# Nanobody design against a DUF3846 domain-containing protein

Target, a DUF3846 domain-containing protein from Actinomycetes: MSNLFRAVTIDVDGNAEAVQWDTTTGTLTHLQQAVGGLVDLVALHEHVTMWVNDEGIVKGMPMNIVATSIARGFGFTHQPYFGTAVFTGGGDEEGETLGLSEQHVEALMNLARLAQLQLA

Starting nanobody, numbered sequentially along the chain: EVQLVESGGGLVQAGGSLRLSCAASGSISRRHTRRWYRQAPGKQRELVASIIERGMTYYVDSVKGRFTISRDNAENTLYLQMNSLKPEDTAVYYCWDKEGYQGYIEYWGQGTQVTVSS

Backbone model:
């Protein structure tokens, strides 16, 4: 039985992809693979979480201008963000990461597209 | 400014247990990744355990099942429960914390020595 989990990935070149993961055994492995290491959690909104590599600055990963732009839209303006970013839903009462709603996937894909257009 | 102070290290026989504590002071917002690192003589510092927001944990393979990272609900104290200690666990153990994300600003404790005799 599959457990469909919606997420959006945005790489450092601004390529956004809507993905669905099988998270029957949890979400951490998928998150770690997507960011290339241990994860850092940026709770942008009650229902939108951004995950990035927790050593992205120390490892010298490139700045993710699109993800930074999205985070700034949520009021996270104190620093830029680096490396691939993954967007998921919030946490449940037990601390498990939830997938994005279809509406939030669409909104994030649109925000990424708009930010990408400004990079040209 | 954040200050981190480790305690609880010491000399213990193989198979024994120790509980390390890391008291944090200063104005740290709740919920950041907190970590324990260790450094054995002549080796590079290595990540031992990490706990992030929502209670997700990571352990290096050599300590899985033996070590448990945890933190106080008030988020002022980080713990490392070390069971079934082995001589290869001998090291200076460091508490690590941060401000911001992705290593934007890092804080390190002074370290506490753990020595496991065979």
């Amino acid at each position: 039985m599959s457990n469909l989990f919606r997420a959006v990935t945005i790489d450092v070149d601004g390529n956004a992809e809507a993905v669905q993961w099988d998270t029957t055994t949890g979400t951490l492995t998928h998150l770690q693979q997507a960011v290339g290491g241990l994860v850092d959690l940026v709770a942008l909104h009650e229902h939108v979480t951004m995950w990035v590599n927790d050593e992205g600055i120390v490892k010298g990963m490139p700045m993710n201008i699109v993800a930074t732009s999205i985070a700034r839209g949520f009021g996270f303006t104190h620093q830029p963000y680096f490396g691939t970013a993954v967007f998921t839903g919030g946490g449940d009462e037990e601390g498990e990461t939830l997938g994005l709603s279809e509406q939030h996937v669409e909104a994030l894909m649109n925000l990424a597209r708009l930010a990408q257009l400004q990079l040209a | 400014e954040v200050q981190l102070v480790e305690s609880g290290g010491g000399l213990v026989q193989a198979g024994g247990s120790l509980r390390l504590s890391c008291a944090a002071s200063g104005s740290i917002s709740r919920r950041h990744t907190r970590r324990w690192y260790r450094q054995a003589p002549g080796k590079q510092r290595e990540l031992v355990a990490s706990i992030i927001e929502r209670g997700m944990t990571y352990y290096v393979d050599s300590v899985k099942g033996r070590f448990t990272i945890s933190r106080d609900n008030a988020e002022n104290t980080l713990y490392l429960q070390m069971n079934s200690l082995k001589p290869e666990d001998t090291a200076v153990y460091y508490c690590w914390d941060k401000e911001g994300y992705q290593g934007y600003i890092e804080y390190w404790g002074q370290g506490t020595q753990v020595t496991v005799s065979s």

All structures and changes in binding described here are computed predictions, unconfirmed by measurement.

## CDR3 and the target surface around I57

In simulations of the complex, the R54S/Y101E/Q102Y mutant binds less favorably than the starting nanobody, which remains the working design. Binder R54 hydrogen-bonds to target T49, Y101 rests on target D40, V42 and Y81, and Q102 hydrogen-bonds to the backbone of target N53 and F82. The mutant has no reliable pose, but placing a glutamate near target D40 and replacing a well-connected glutamine are plausible costs.

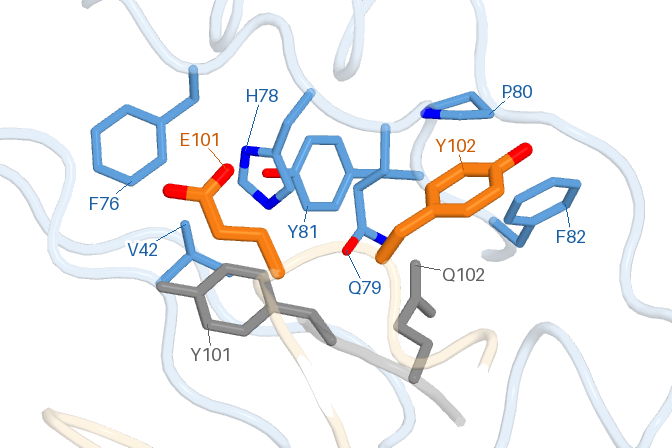
Q102Y and Y101E, laid onto the earlier pose near target V42, Q79, Y81 and F82, with old side chains gray, new ones orange and target residues blue. These views use one predicted model apiece and draw its polar contacts as dashes; some don't hold up in repeat predictions, and the text doesn't count them.

The predicted effect of Q102G with Y104D on affinity is detrimental. The mutant cannot be placed with confidence. Glycine has no side chain to take over Q102's hydrogen bonds, and aspartate is probably a poor substitute for the Y104 ring against nonpolar target I57.

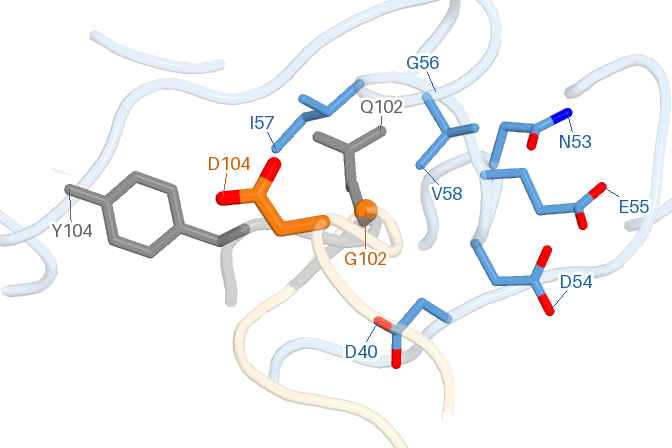
Q102G and Y104D near target D40, N53, G56 and I57.

Introducing I52V, K98F and Y104F is expected to lower binding, again with an uncertain pose. Phenylalanine cannot form K98's salt bridge with target D40, and it lacks the hydroxyl that likely bonds Y104 to the backbone of target H78. Binder I52 only grazes target V39 and W51, so its shortening is a less obvious cost.

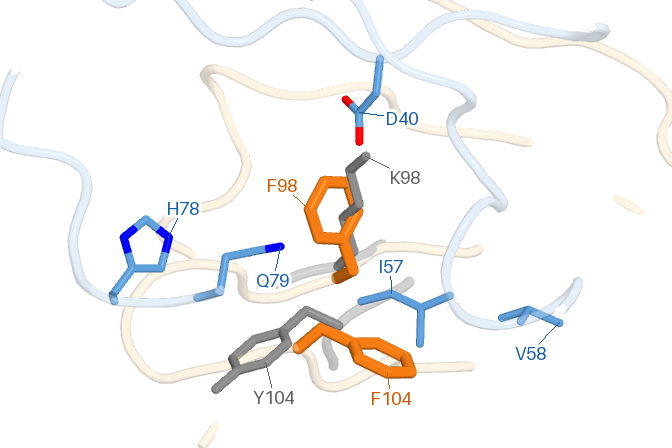
Y104F and K98F, laid onto the earlier pose near target D40, I57, H78 and Q79.

In the modelled complex, T33S/T57A/Y104T binds far more favorably and becomes the working design. Where T33 hydrogen-bonds to target D40, S33 does so through its backbone and also bonds to target D54, perhaps because the smaller side chain fits more closely. Binder position 57 brushes target L28 before and after. T104 keeps the contact with target I57 but gives up H78 and Q79, so those are apparently dispensable. Binder R35 now reaches target L38, while binder E106 comes unfavorably close to target E55.

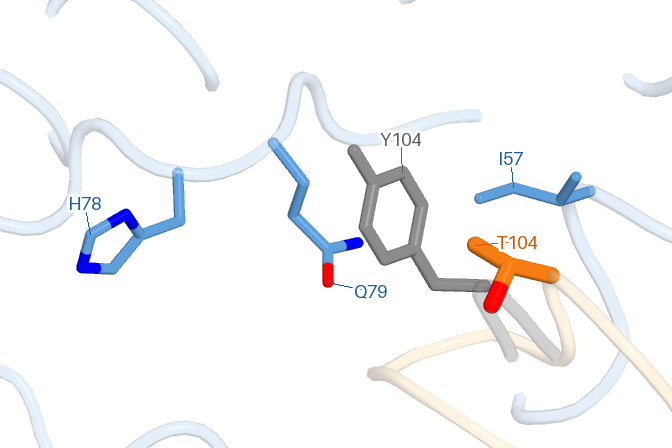
Y104T beside target I57, H78 and Q79.

## The loops facing target W51 and D40

The computed effect of S29F, R34K and M56L on affinity is beneficial, and all three are carried forward. Binder positions 29 and 34 have no stable target contact in either form. L56 lies against target L28 and W51, as methionine does. A branched, less flexible side chain may suit this nonpolar patch, but the contacts do not explain the gain.

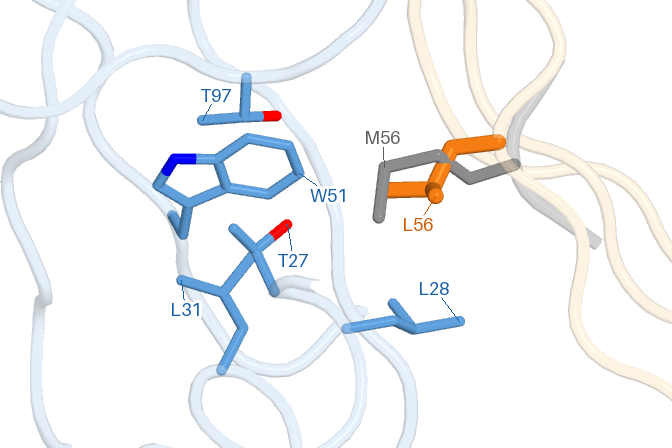
M56L near target L28, L31 and W51.

Introducing R30S, Y101A and I105T is predicted to raise binding, and the mutant becomes the working design. Binder positions 30 and 105 stay clear of the target. A101 retains contact with target D40 but gives up the tyrosine's contacts with target V42, Q79 and Y81. Binder S33, K98 and Q102 also lose hydrogen bonds, while binder E53 and W96 settle against target L41 and E55, respectively. The source of the gain is unclear, but the ring at 101 is evidently not required.

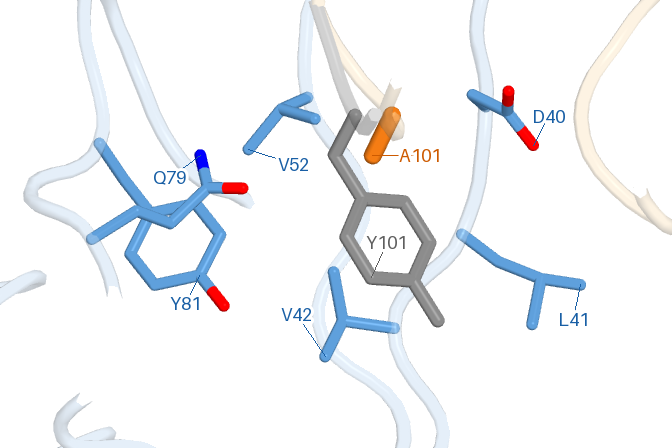
Y101A near target D40, V42, Q79 and Y81.

## The acidic patch at target D40, D54 and E55

In simulations, the R35H/I52Y/E53V mutant binds far less favorably than the working design and has no dependable pose. Binder R35 forms salt bridges with target D54 and E55, which a shorter, mostly neutral histidine is unlikely to maintain. Tyrosine may also crowd the space I52 fills against target V39 and W51, and valine alters the side chain that meets target L41.

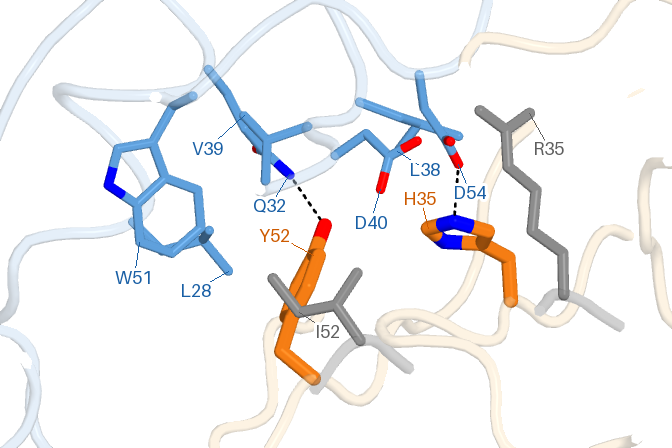
I52Y and R35H near target L38, V39, W51 and D54.

The expected effect of S33H, R35Y and Q102V on affinity is strongly detrimental. No trustworthy pose emerges, so the reasons are inferred from the working design. Tyrosine removes the positive charge facing target D54 and E55, histidine adds bulk where S33 bonds to target D54, and valine lacks the amide that ties Q102 to the target backbone.

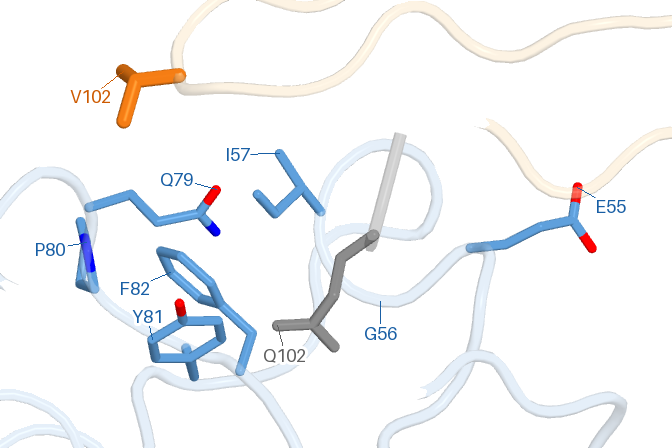
Q102V, laid onto the earlier pose near target G56, I57 and F82.

Introducing S33L and K98E is predicted to lower binding sharply. L33 touches target D40 and D54 but makes none of serine's hydrogen bonds. E98 turns the salt bridge with target D40 into a meeting of like charges, and binder R35 loses its salt bridge with target E55. Small gains elsewhere do not compensate, which suggests that this patch needs hydrogen-bond donors and positive charge.

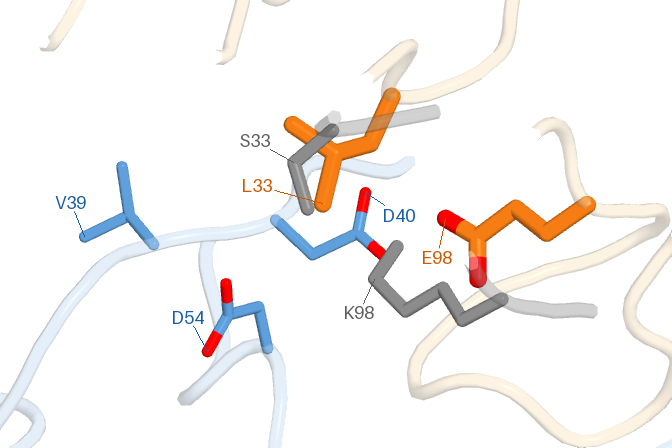
S33L and K98E near target V39, D40 and D54.

## CDR2 and target L28 and L38

In the computed complex, S50I/Y58V binds far less favorably than the working design. Binder S50 only skims target L38 and D54, whereas I50 presses against L38. V58 gives up the tyrosine's contact with target L38 and meets target L28 instead. Binder S33 and R35 both lose packing, so the new shapes may disturb how the nanobody sits on the acidic patch.

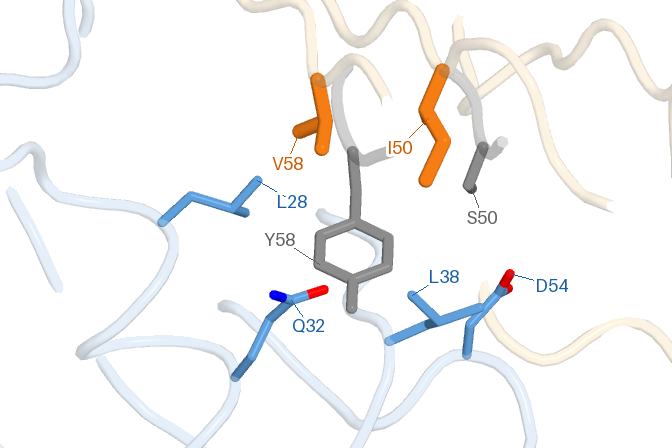
Y58V and S50I near target L28, Q32, L38 and D54.

The predicted effect of Y58M with W96D on affinity is strongly detrimental. M58 keeps target L38 and adds target L28 and V39, but D96 loses the tryptophan's contact with target E55 and adds negative charge facing an acidic surface. Binder S33 and R35 again lose packing, although new hydrogen bonds to target D54 form. The broader reach of M58 is not enough, and either mutation could be responsible.

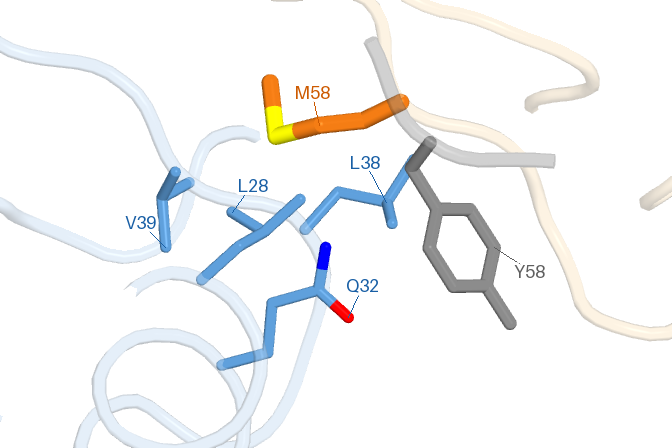
Y58M near target L28, Q32, L38 and V39.

## The loops around target D54 and V58

Introducing S50D, L56T and G103Y is expected to lower binding. D50 brings a like charge close to target D54, and T56 touches target L28 but loses leucine's contact with target W51. Y103 spreads over target D54, E55 and V58, yet the glycine's backbone hydrogen bond with V58 disappears. Binder S33 and R35 also lose contacts, though K98 gains a salt bridge with target D54.

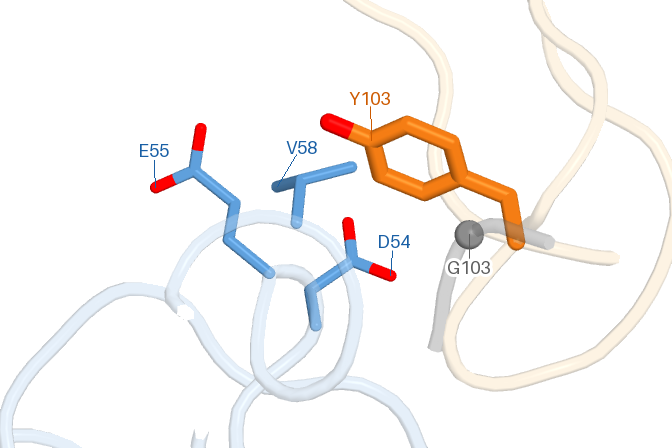
G103Y beside target D54, E55 and V58.

In simulations, S50D/A101N/G103Y binds about as favorably as the working design, which stays unchanged. Here D50 only brushes target L38 and V39, and Y103 makes the same trade as before. N101 goes beyond alanine's simple contact with target D40, hydrogen-bonding to target D40, L41 and Q79, while binder S33 loses its hydrogen bonds. Keeping L56, adding N101, or both may explain why this mutant fares better than the preceding one.

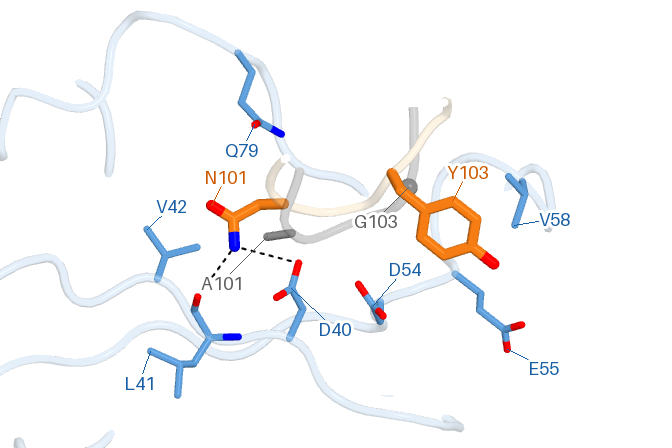
A101N and G103Y near target D40, L41, D54, V58 and Q79.

The computed effect of R35D, L56V and G103L on affinity is strongly detrimental, and the pose is unresolved. Aspartate reverses the charge that pairs with target D54 and E55, making repulsion a likely cause. Valine may also fall short of target W51, and leucine may disrupt the backbone bond between binder G103 and target V58.

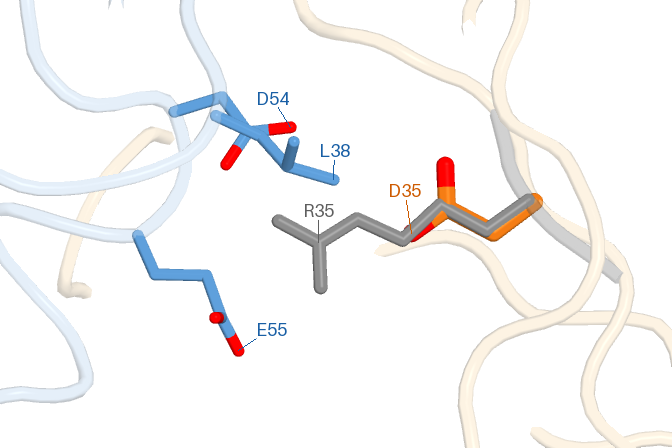
R35D, laid onto the earlier pose near target L38, D54 and E55.

Introducing L56I and E106Y is predicted to raise binding, and both enter the working design. Binder L56 at this stage contacts only target W51, whereas I56 reaches target L28 as well. Y106 replaces a like-charge approach to target E55 with a hydrogen bond and packing, and keeps the contact with target V58. Binder W96 no longer rests on target E55. Better nonpolar fit and relief of repulsion could both contribute.

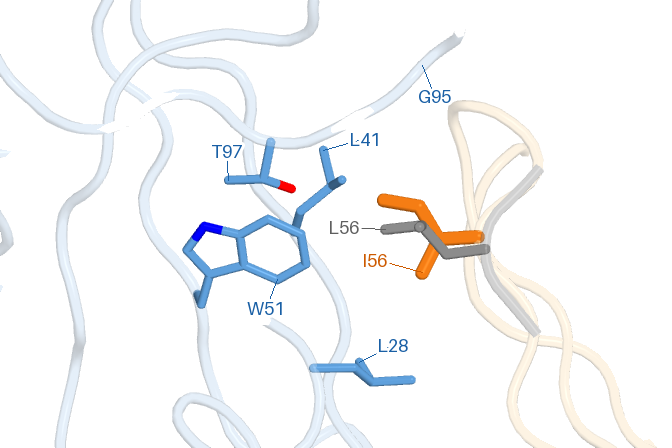
L56I near target L28, L41 and W51.

In the modelled complex, A101M/G103W/T104I binds less favorably than the working design. Where A101 now makes only glancing contact, M101 lies against target D40, V42, Q79 and Y81, and I104 adds target V58 to threonine's contact with I57. However, W103 leans on target I57 and gives up the backbone bond with V58. Binder Q102 and Y106 also lose hydrogen bonds to target G56 and E55, respectively, suggesting that the added bulk shifts CDR3.

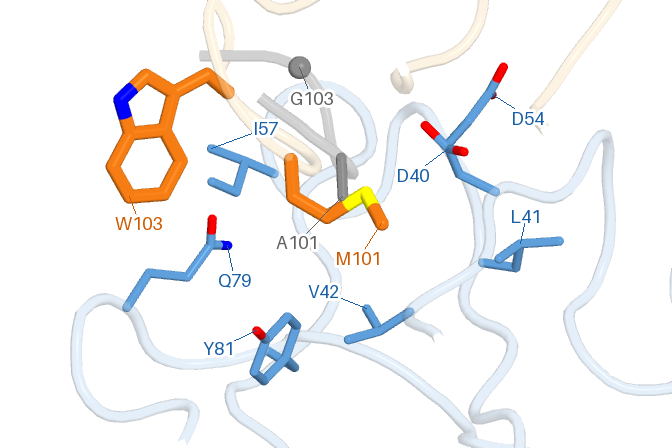
A101M and G103W near target D40, V42, I57, Q79 and Y81.

## The whole interface

The best design overall carries S29F, R30S, T33S, R34K, M56I, T57A, Y101A, Y104T, I105T and E106Y. It is predicted to bind far better than the starting nanobody, with a confidently modelled interface.

Its sequence is: EVQLVESGGGLVQAGGSLRLSCAASGSIFSRHSKRWYRQAPGKQRELVASIIERGIAYYVDSVKGRFTISRDNAENTLYLQMNSLKPEDTAVYYCWDKEGAQGTTYYWGQGTQVTVSS

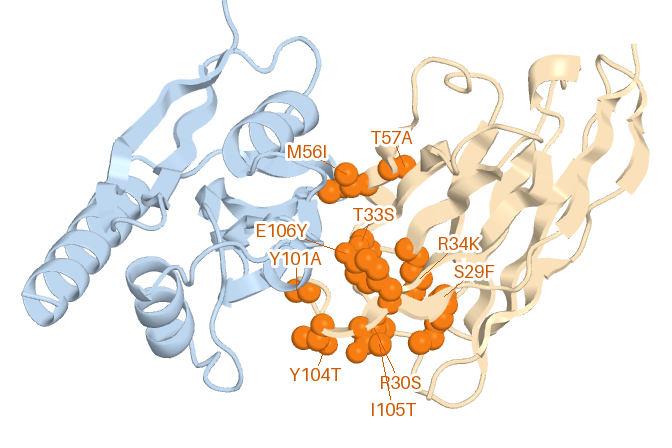
The final complex, with the target pale blue, the binder pale orange and side chains that differ from the start as orange spheres.

Because the mutations come in groups, each position's role is an inference. At the acidic patch of target D40, D54 and E55, the predictions favor positive charge at binder R35 and K98, a small hydrogen-bond donor at S33, and a neutral donor such as Y106. Every mutant that replaces R35 or K98 is predicted to bind worse.

Along the target backbone from N53 to V58, they favor binder Q102, whose amide also reaches target F82, and G103, whose backbone bonds to V58. Modest side chains suffice at binder 101 and 104. Against target L28, L38, V39 and W51, they favor isoleucine at binder 52, isoleucine or leucine at 56, and tyrosine at 58. Binder E53 and R54 cover target L41, with R54 also bonding to T49.

The predictions argue against acidic side chains aimed at the acidic patch, bulk at binder 33, shorter side chains at 56, and packing gained at the expense of CDR3's backbone hydrogen bonds.